# Editing a nanobody against acylphosphatase

The target is acylphosphatase from Comamonadaceae: MADVTYRLVICGLVQGVFYRGSMVSRANALGLRGWVRNRLDGSVEAVVQGEATEVNRMVEWARRGPSNAVVTSVNIFPSEGDFVGFQLREST

The starting nanobody, numbered sequentially rather than by an antibody scheme: QLQLVESGGGLVQAGGSMRLSCAASGSISGSVMGWHRQAPGKQRELVAAILDDRTGYDDSVKGRFTISRDNTKNTVYLQMNSLKVEDTAVYYCARHSVTLPPRDYWGQGTQVTVSS

A model of the two together, with the target as the first chain:
């Protein structure tokens, strides 16, 4: 089966709570590729690529995030690309 | 259809305190509840949110505002201390769903006016 790729937009009180770092650590543990960044509107944006089961596990984690985050929405969009590793990107 | 009704707003002097309440027409147990505010000419912003025992705050209100809830009364509170003129806004209670499809419920808002 081909890999799946999703773009996630995560809203809530999600910046300044180690959300991006936690996601990088979890992506590495799950063997997922992509990236994560803060957006200027206060949301966290990510692209997550890999085996469907592991991508779905990341999405379920994203709905709660690290212990100091309070997530109000996770918006999921189909995406594409070819990624190596899981990278923390510069805020935009 | 869940209904949310805010109360407790009004006029307060800078440095004062105020407690807002948000009464829900149904259970809020297990839900993400948030307080948003909208000042004149500005976009609505999330200032505090709660899920179970997790709480989060916008940097502008940390240390001054406390969100809490009472599931037996289906009510969410926002205790606002050390109020500033910049806190003047309409405050909205919201229930957020993070599962698909997303579904948010909003109250009608309560005005908070902080005078110098």
């Amino acid at each position: 089966m081909a890999d799946v790729t999703y773009r996630l937009v995560i809203c809530g009180l999600v910046q300044g709570v180690f959300y991006r770092g936690s996601m990088v650590s979890r992506a590495n543990a799950l063997g997922l590729r992509g990236w994560v960044r803060n957006r200027l509107d206060g949301s966290v944006e990510a692209v997550v690529q890999g085996e469907a089961t592991e991508v779905n596990r990341m999405v379920e984690w994203a709905r709660r995030g690290p212990s100091n985050a309070v997530v109000t929405s996770v918006n999921i969009f189909p995406s594409e690309g070819d990624f190596v590793g899981f990278q923390l990107r510069e805020s935009t | 259809q869940l209904q949310l009704v805010e109360s407790g707003g009004g006029l307060v002097q800078a440095g004062g305190s105020m407690r807002l309440s948000c009464a829900a027409s149904g259970s809020i147990s297990g839900s993400v509840m948030g307080w948003h505010r909208q000042a004149p000419g500005k976009q609505r912003e999330l200032v505090a949110a709660i899920l179970d025992d997790r709480t989060g705050y916008d940097d502008s209100v940390k240390g001054r505002f406390t969100i809490s809830r009472d599931n037996t009364k289906n009510t969410v509170y926002l205790q606002m201390n050390s109020l500033k003129v910049e806190d003047t806004a309409v405050y909205y209670c919201a229930r957020h769903s993070v599962t698909l499809p997303p579904r948010d419920y909003w109250g009608q808002g309560t005005q908070v006016t902080v005078s110098s």

All structures and outcomes here come from computational prediction, not from experiment.

## Design 1

Q: What do the binder edits A49E, G56Y and P102G do?

A: They bring a large predicted loss, and the starting nanobody remains the parent sequence. Binder A49 originally rests against target V70, G56 grazes target L13 and V70, and P102 has no stable partner. The variant cannot be placed reliably, perhaps because charge and bulk fit poorly against this hydrophobic patch.

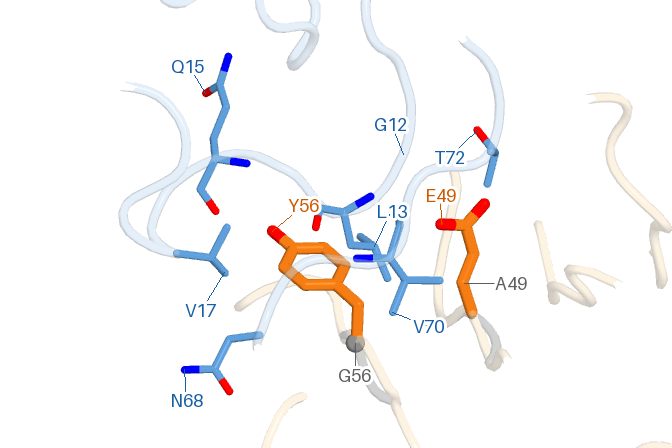
G56Y and A49E are overlaid on the parent pose near target L13 and V70, with old side chains gray, new ones orange and target residues blue. Dashes in these pictures mark polar contacts in a single prediction; the text counts only contacts that most of the models share.

## Design 2

Q: How does the binder fare with R54Y, V98T and T99A?

A: The set is computed to be strongly unfavorable, leaving no dependable pose. In the parent sequence, R54 hydrogen-bonds to the backbone of target R64, G65, P66 and A69, while V98 and, marginally, T99 meet target R63. Tyrosine probably cannot replace arginine's several donors, though that edit is not isolated.

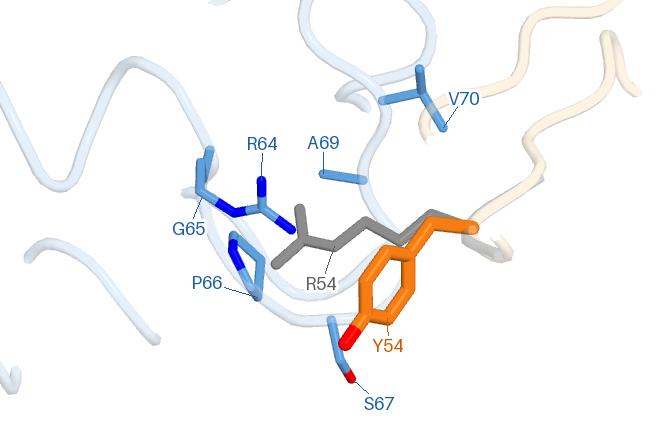
R54Y is superimposed on the parent pose beside target R64, G65, P66 and A69.

## Design 3

Q: What follows from T55Y and G56S in CDR2?

A: A large predicted loss follows. Binder T55 and G56 originally skim target V70, along with target N68 and L13 respectively, and the variant's placement is uncertain. Such light contacts do not explain the result.

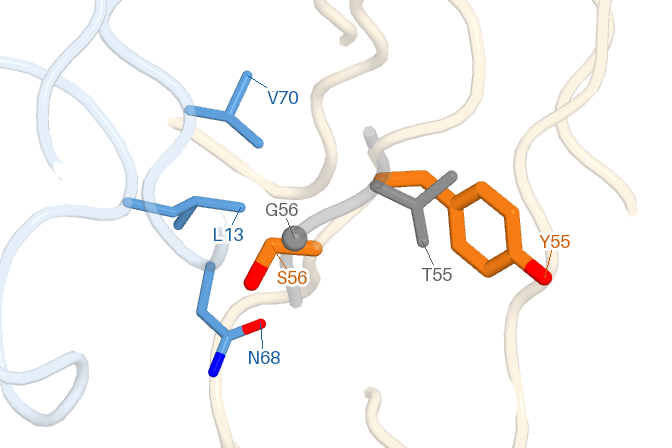
G56S and T55Y appear with target L13, N68 and V70.

## Design 4

Q: What is the effect of A49S and D52T in CDR2?

A: The pair is computed to be highly unfavorable, with no trustworthy complex. Serine puts a hydroxyl where binder A49 meets target V70, and threonine removes the charge behind binder D52's salt bridge to target R64. Either could be responsible.

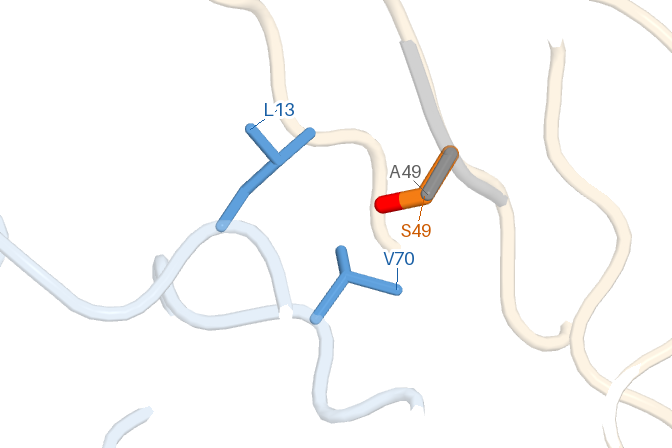
A49S is overlaid on the parent pose near target L13 and V70.

## Design 5

Q: What happens when the binder takes V32F and S97H?

A: The predicted loss is large. Binder V32 originally sits against target T72, which S97 only brushes. The variant has no reliable pose, possibly because the rings crowd this threonine.

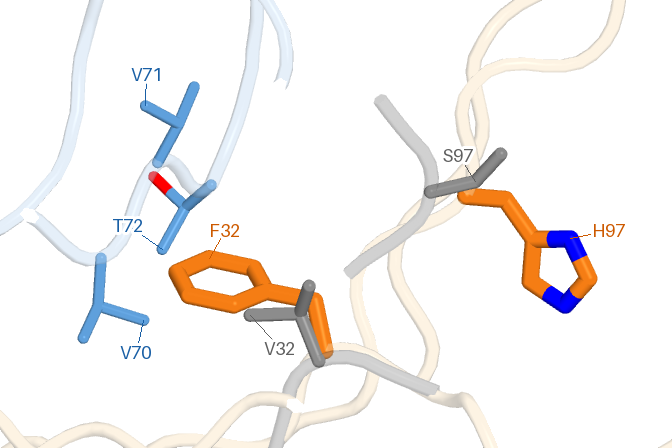
V32F and S97H are laid onto the parent pose beside target V70, V71 and T72.

## Design 6

Q: What do S97D and V98Q do in CDR3?

A: They are computed to be favorable, and both enter the parent sequence. Binder Q98 hydrogen-bonds to the backbone of target R63 and V71, where valine bonded only to R63, and still leans on target T72. Binder D97 gives up serine's faint contact with that threonine.

Elsewhere, binder P102 reaches target S73, and binder R54's charge no longer lies close to target R64. Any of these shifts may contribute.

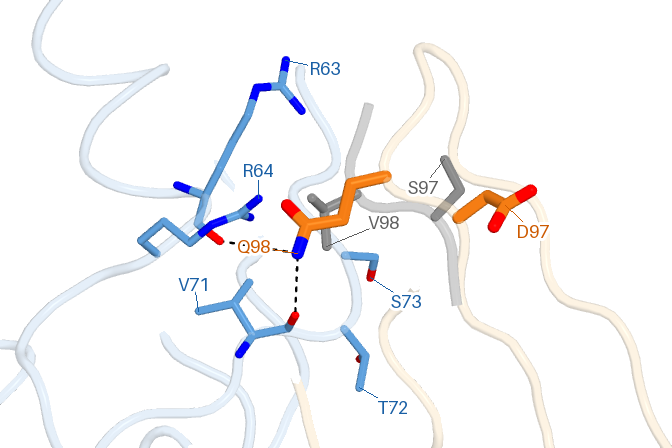
V98Q and S97D are shown with target R63, V71, T72 and S73.

## Design 7

Q: How do the binder edits I50E and H96A turn out?

A: They give a large predicted loss, and the binding pose becomes uncertain. Alanine removes the ring that binder H96 lays against target T72, while glutamate adds charge where binder I50 grazes target V70. Their effects cannot be separated.

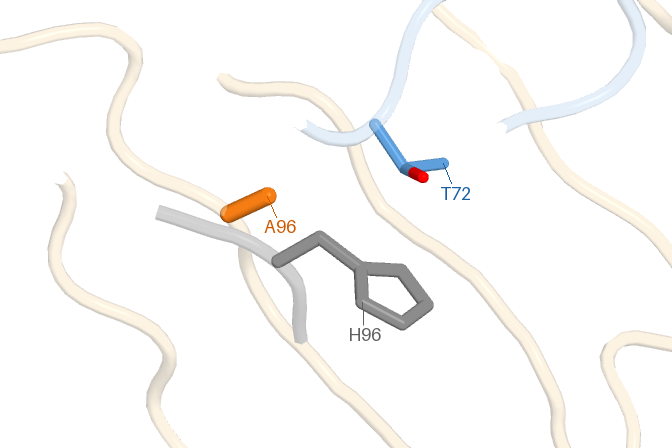
H96A is shown beside target T72.

## Design 8

Q: What comes of Q98V, L100N and P102S in CDR3?

A: The result is a predicted gain, and all three are carried forward. Binder V98 trades glutamine's hydrogen bonds for packing against target R63, V71, T72 and S73, plus a backbone-to-backbone bond with target V74.

Binder N100 and S102 have no steady partners, whereas L100 brushed target R63 and I76, and P102 met target S73. Binder P101 now takes that place, T99 meets target R63, and R54 bonds to the backbone of target G65. The starting valine lacks the V74 bond, so the surrounding edits may reseat the loop.

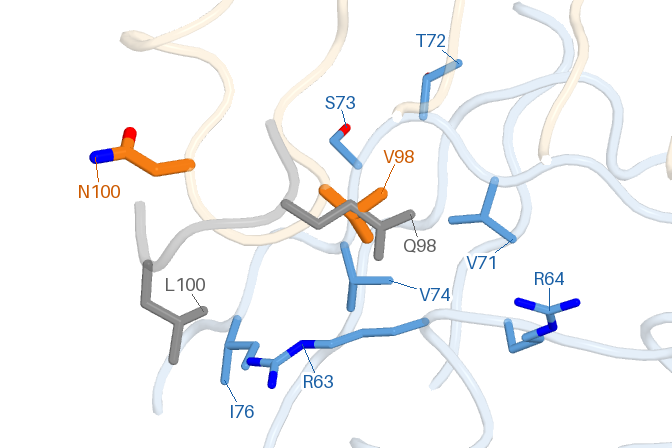
Q98V and L100N appear with target R63, V71, T72, S73, V74 and I76.

## Design 9

Q: How does the binder respond to G56A, D97R and V98I?

A: The combination is computed to be strongly unfavorable. Binder A56 presses more closely on target L13 and V70, I98 loses target V71 but keeps the V74 bond, and R97 grazes target T72 much as the parent's aspartate does. Crowding or charge reversal may matter, but these modest shifts leave the size of the loss unexplained.

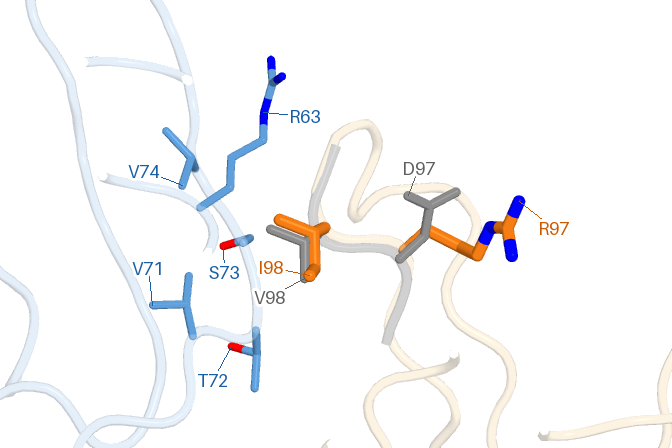
V98I and D97R are drawn with target R63, V71, T72 and V74.

## Design 10

Q: What do D58V and V98Q do to the binder?

A: Together they are computed to be about neutral, so the parent sequence stays. Binder position 58 skims target L13 either way. Binder Q98 keeps the bond to target V74 and exchanges some packing for hydrogen bonds to the backbone of target R63 and V71, plausibly an even trade.

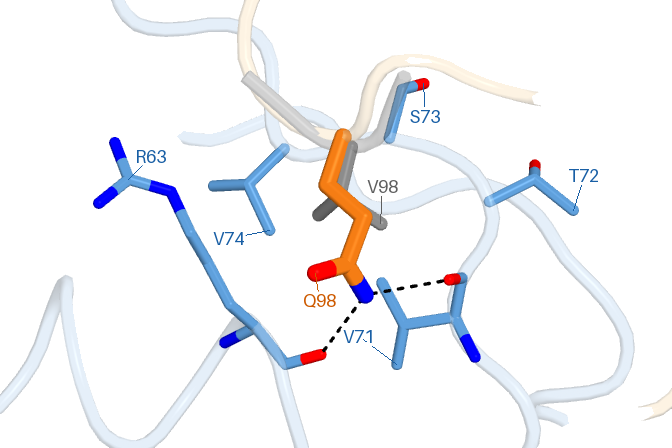
V98Q is shown with target R63, V71, T72 and V74.

## Design 11

Q: What results from L51E and D58M in CDR2?

A: They yield a predicted gain and join the parent sequence. Binder L51 only packs against target R64, whereas E51 forms a salt bridge with it, alongside binder D52. Binder M58, like aspartate, hardly reaches target L13. The added charge pairing is the likelier cause, although neither edit is tested alone.

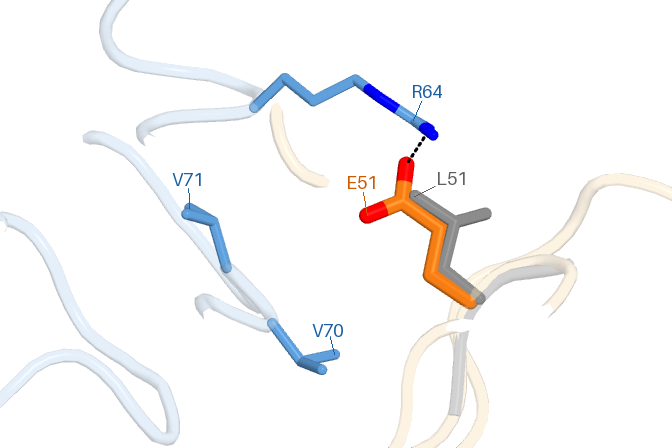
L51E appears with target R64, V70 and V71.

## Design 12

Q: Where do T55D, T99E and P101Y leave the binder?

A: They leave it with a predicted loss. Binder Y101 lies on target N75 instead of proline's partner, S73, and binder D55 loses a faint touch on target N68. Binder E99 still meets target R63 but gains no salt bridge. Losing proline's rigidity and packing may be the cost.

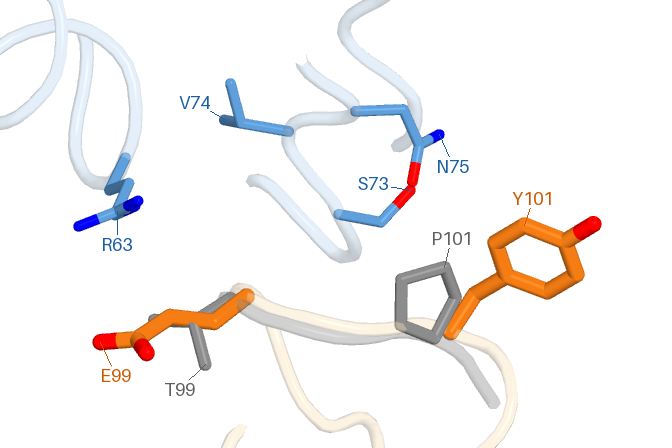
P101Y and T99E are drawn with target R63, S73 and N75.

## Design 13

Q: What happens with V98F and P101A in CDR3?

A: The pair is computed to be very unfavorable. Binder F98 retains the backbone bond to target V74 but none of valine's packing. Binder A101 lets go of target S73, and binder T99 of target R63, suggesting that the loop no longer lies snugly.

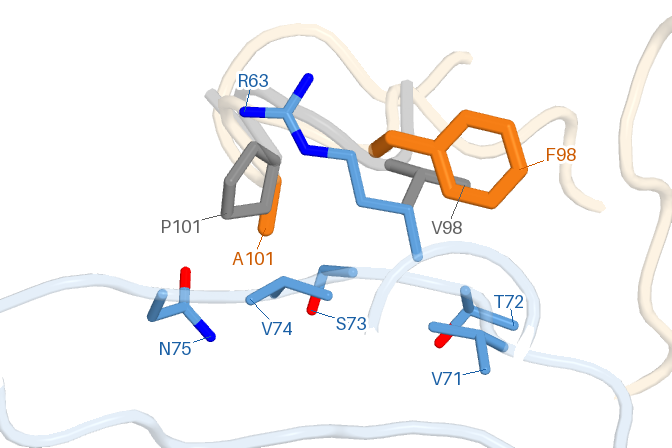
V98F and P101A appear with target R63, S73 and V74.

## Design 14

Q: How does a binder with V32R, E51Y and G56L compare?

A: It shows a large predicted loss and cannot be positioned with confidence. Tyrosine removes the charge that binder E51 pairs with target R64. Arginine and leucine add bulk where V32 meets target T72 and G56 skims target L13 and V70, which may crowd the interface.

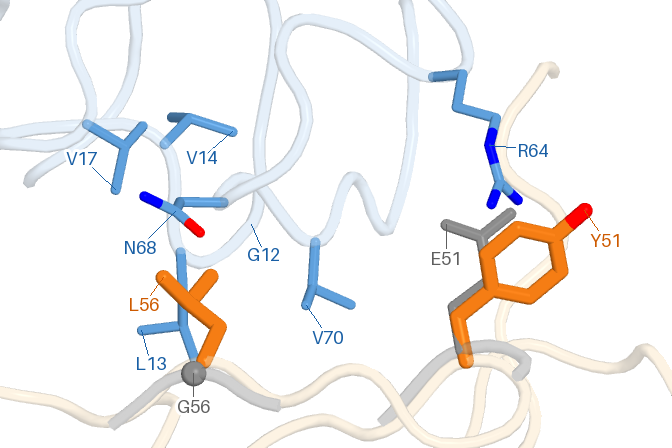
E51Y and G56L are overlaid on the parent pose near target L13, R64 and V70.

## Design 15

Q: What is the outcome of the binder edits E51W and T99Q?

A: They are computed to be unfavorable. Binder W51 rests on target R64 without a salt bridge, and that arginine also loses its bridge to binder D52 and its packing with binder R54. Binder Q99 preserves the contact with target R63, so the disruption around R64 seems the likelier cause.

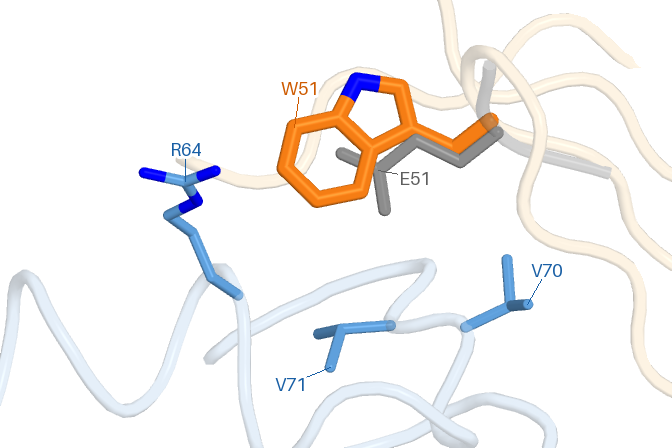
E51W is shown with target R64, V70 and V71.

## Design 16

Q: What do V32Y and G56Y bring to the binder?

A: They bring a large predicted loss, with no credible pose, and the parent sequence stands. Binder V32 lies against target T72 and G56 just reaches target L13 and V70, so there may be too little room for tyrosines.

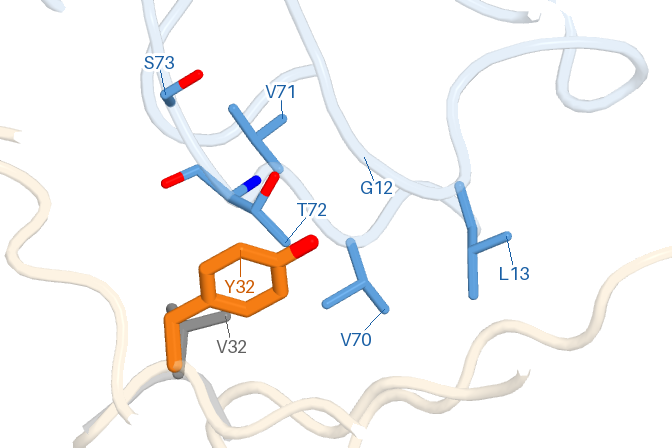
V32Y is superimposed on the parent pose near target L13, V70 and T72.

## What the target wants

The best design comes from design 11 and carries L51E, D58M, S97D, L100N and P102S, a large predicted gain over the start: QLQLVESGGGLVQAGGSMRLSCAASGSISGSVMGWHRQAPGKQRELVAAIEDDRTGYMDSVKGRFTISRDNTKNTVYLQMNSLKVEDTAVYYCARHDVTNPSRDYWGQGTQVTVSS

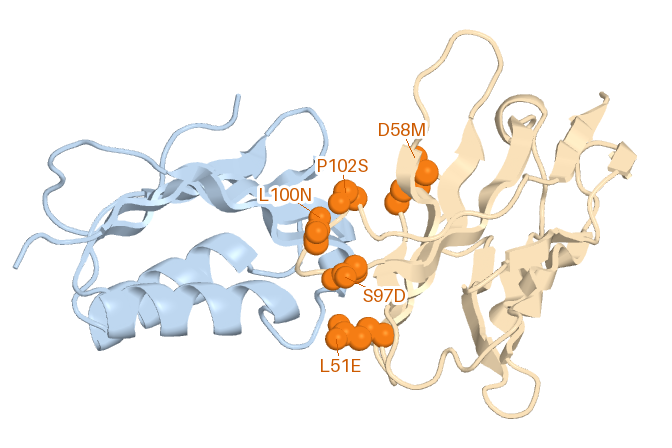
The final complex shows the target in pale blue and the binder in pale orange, with side chains changed from the start as orange spheres.

In this confidently modelled interface, the predictions favor acidic side chains at binder 51 and 52 to pair with target R64. They also favor keeping binder R54 to hydrogen-bond to the adjoining target backbone, even though its charge again sits near R64.

Along the target's strand, they favor valine at binder 98, with glutamine apparently tolerated, and a backbone bond to target V74. Binder T99 and P101 add packing on target R63 and S73. Binder V32 and H96 cover target T72, small A49 meets target V70, and framework L46 lies against target G12 and L13.

The predictions argue against enlarging binder V32 or G56, making A49 polar, putting an aromatic ring at 98, or replacing P101 or the charged residues at 51, 52 and 54. Every design combines edits, so these single-position preferences remain inferences.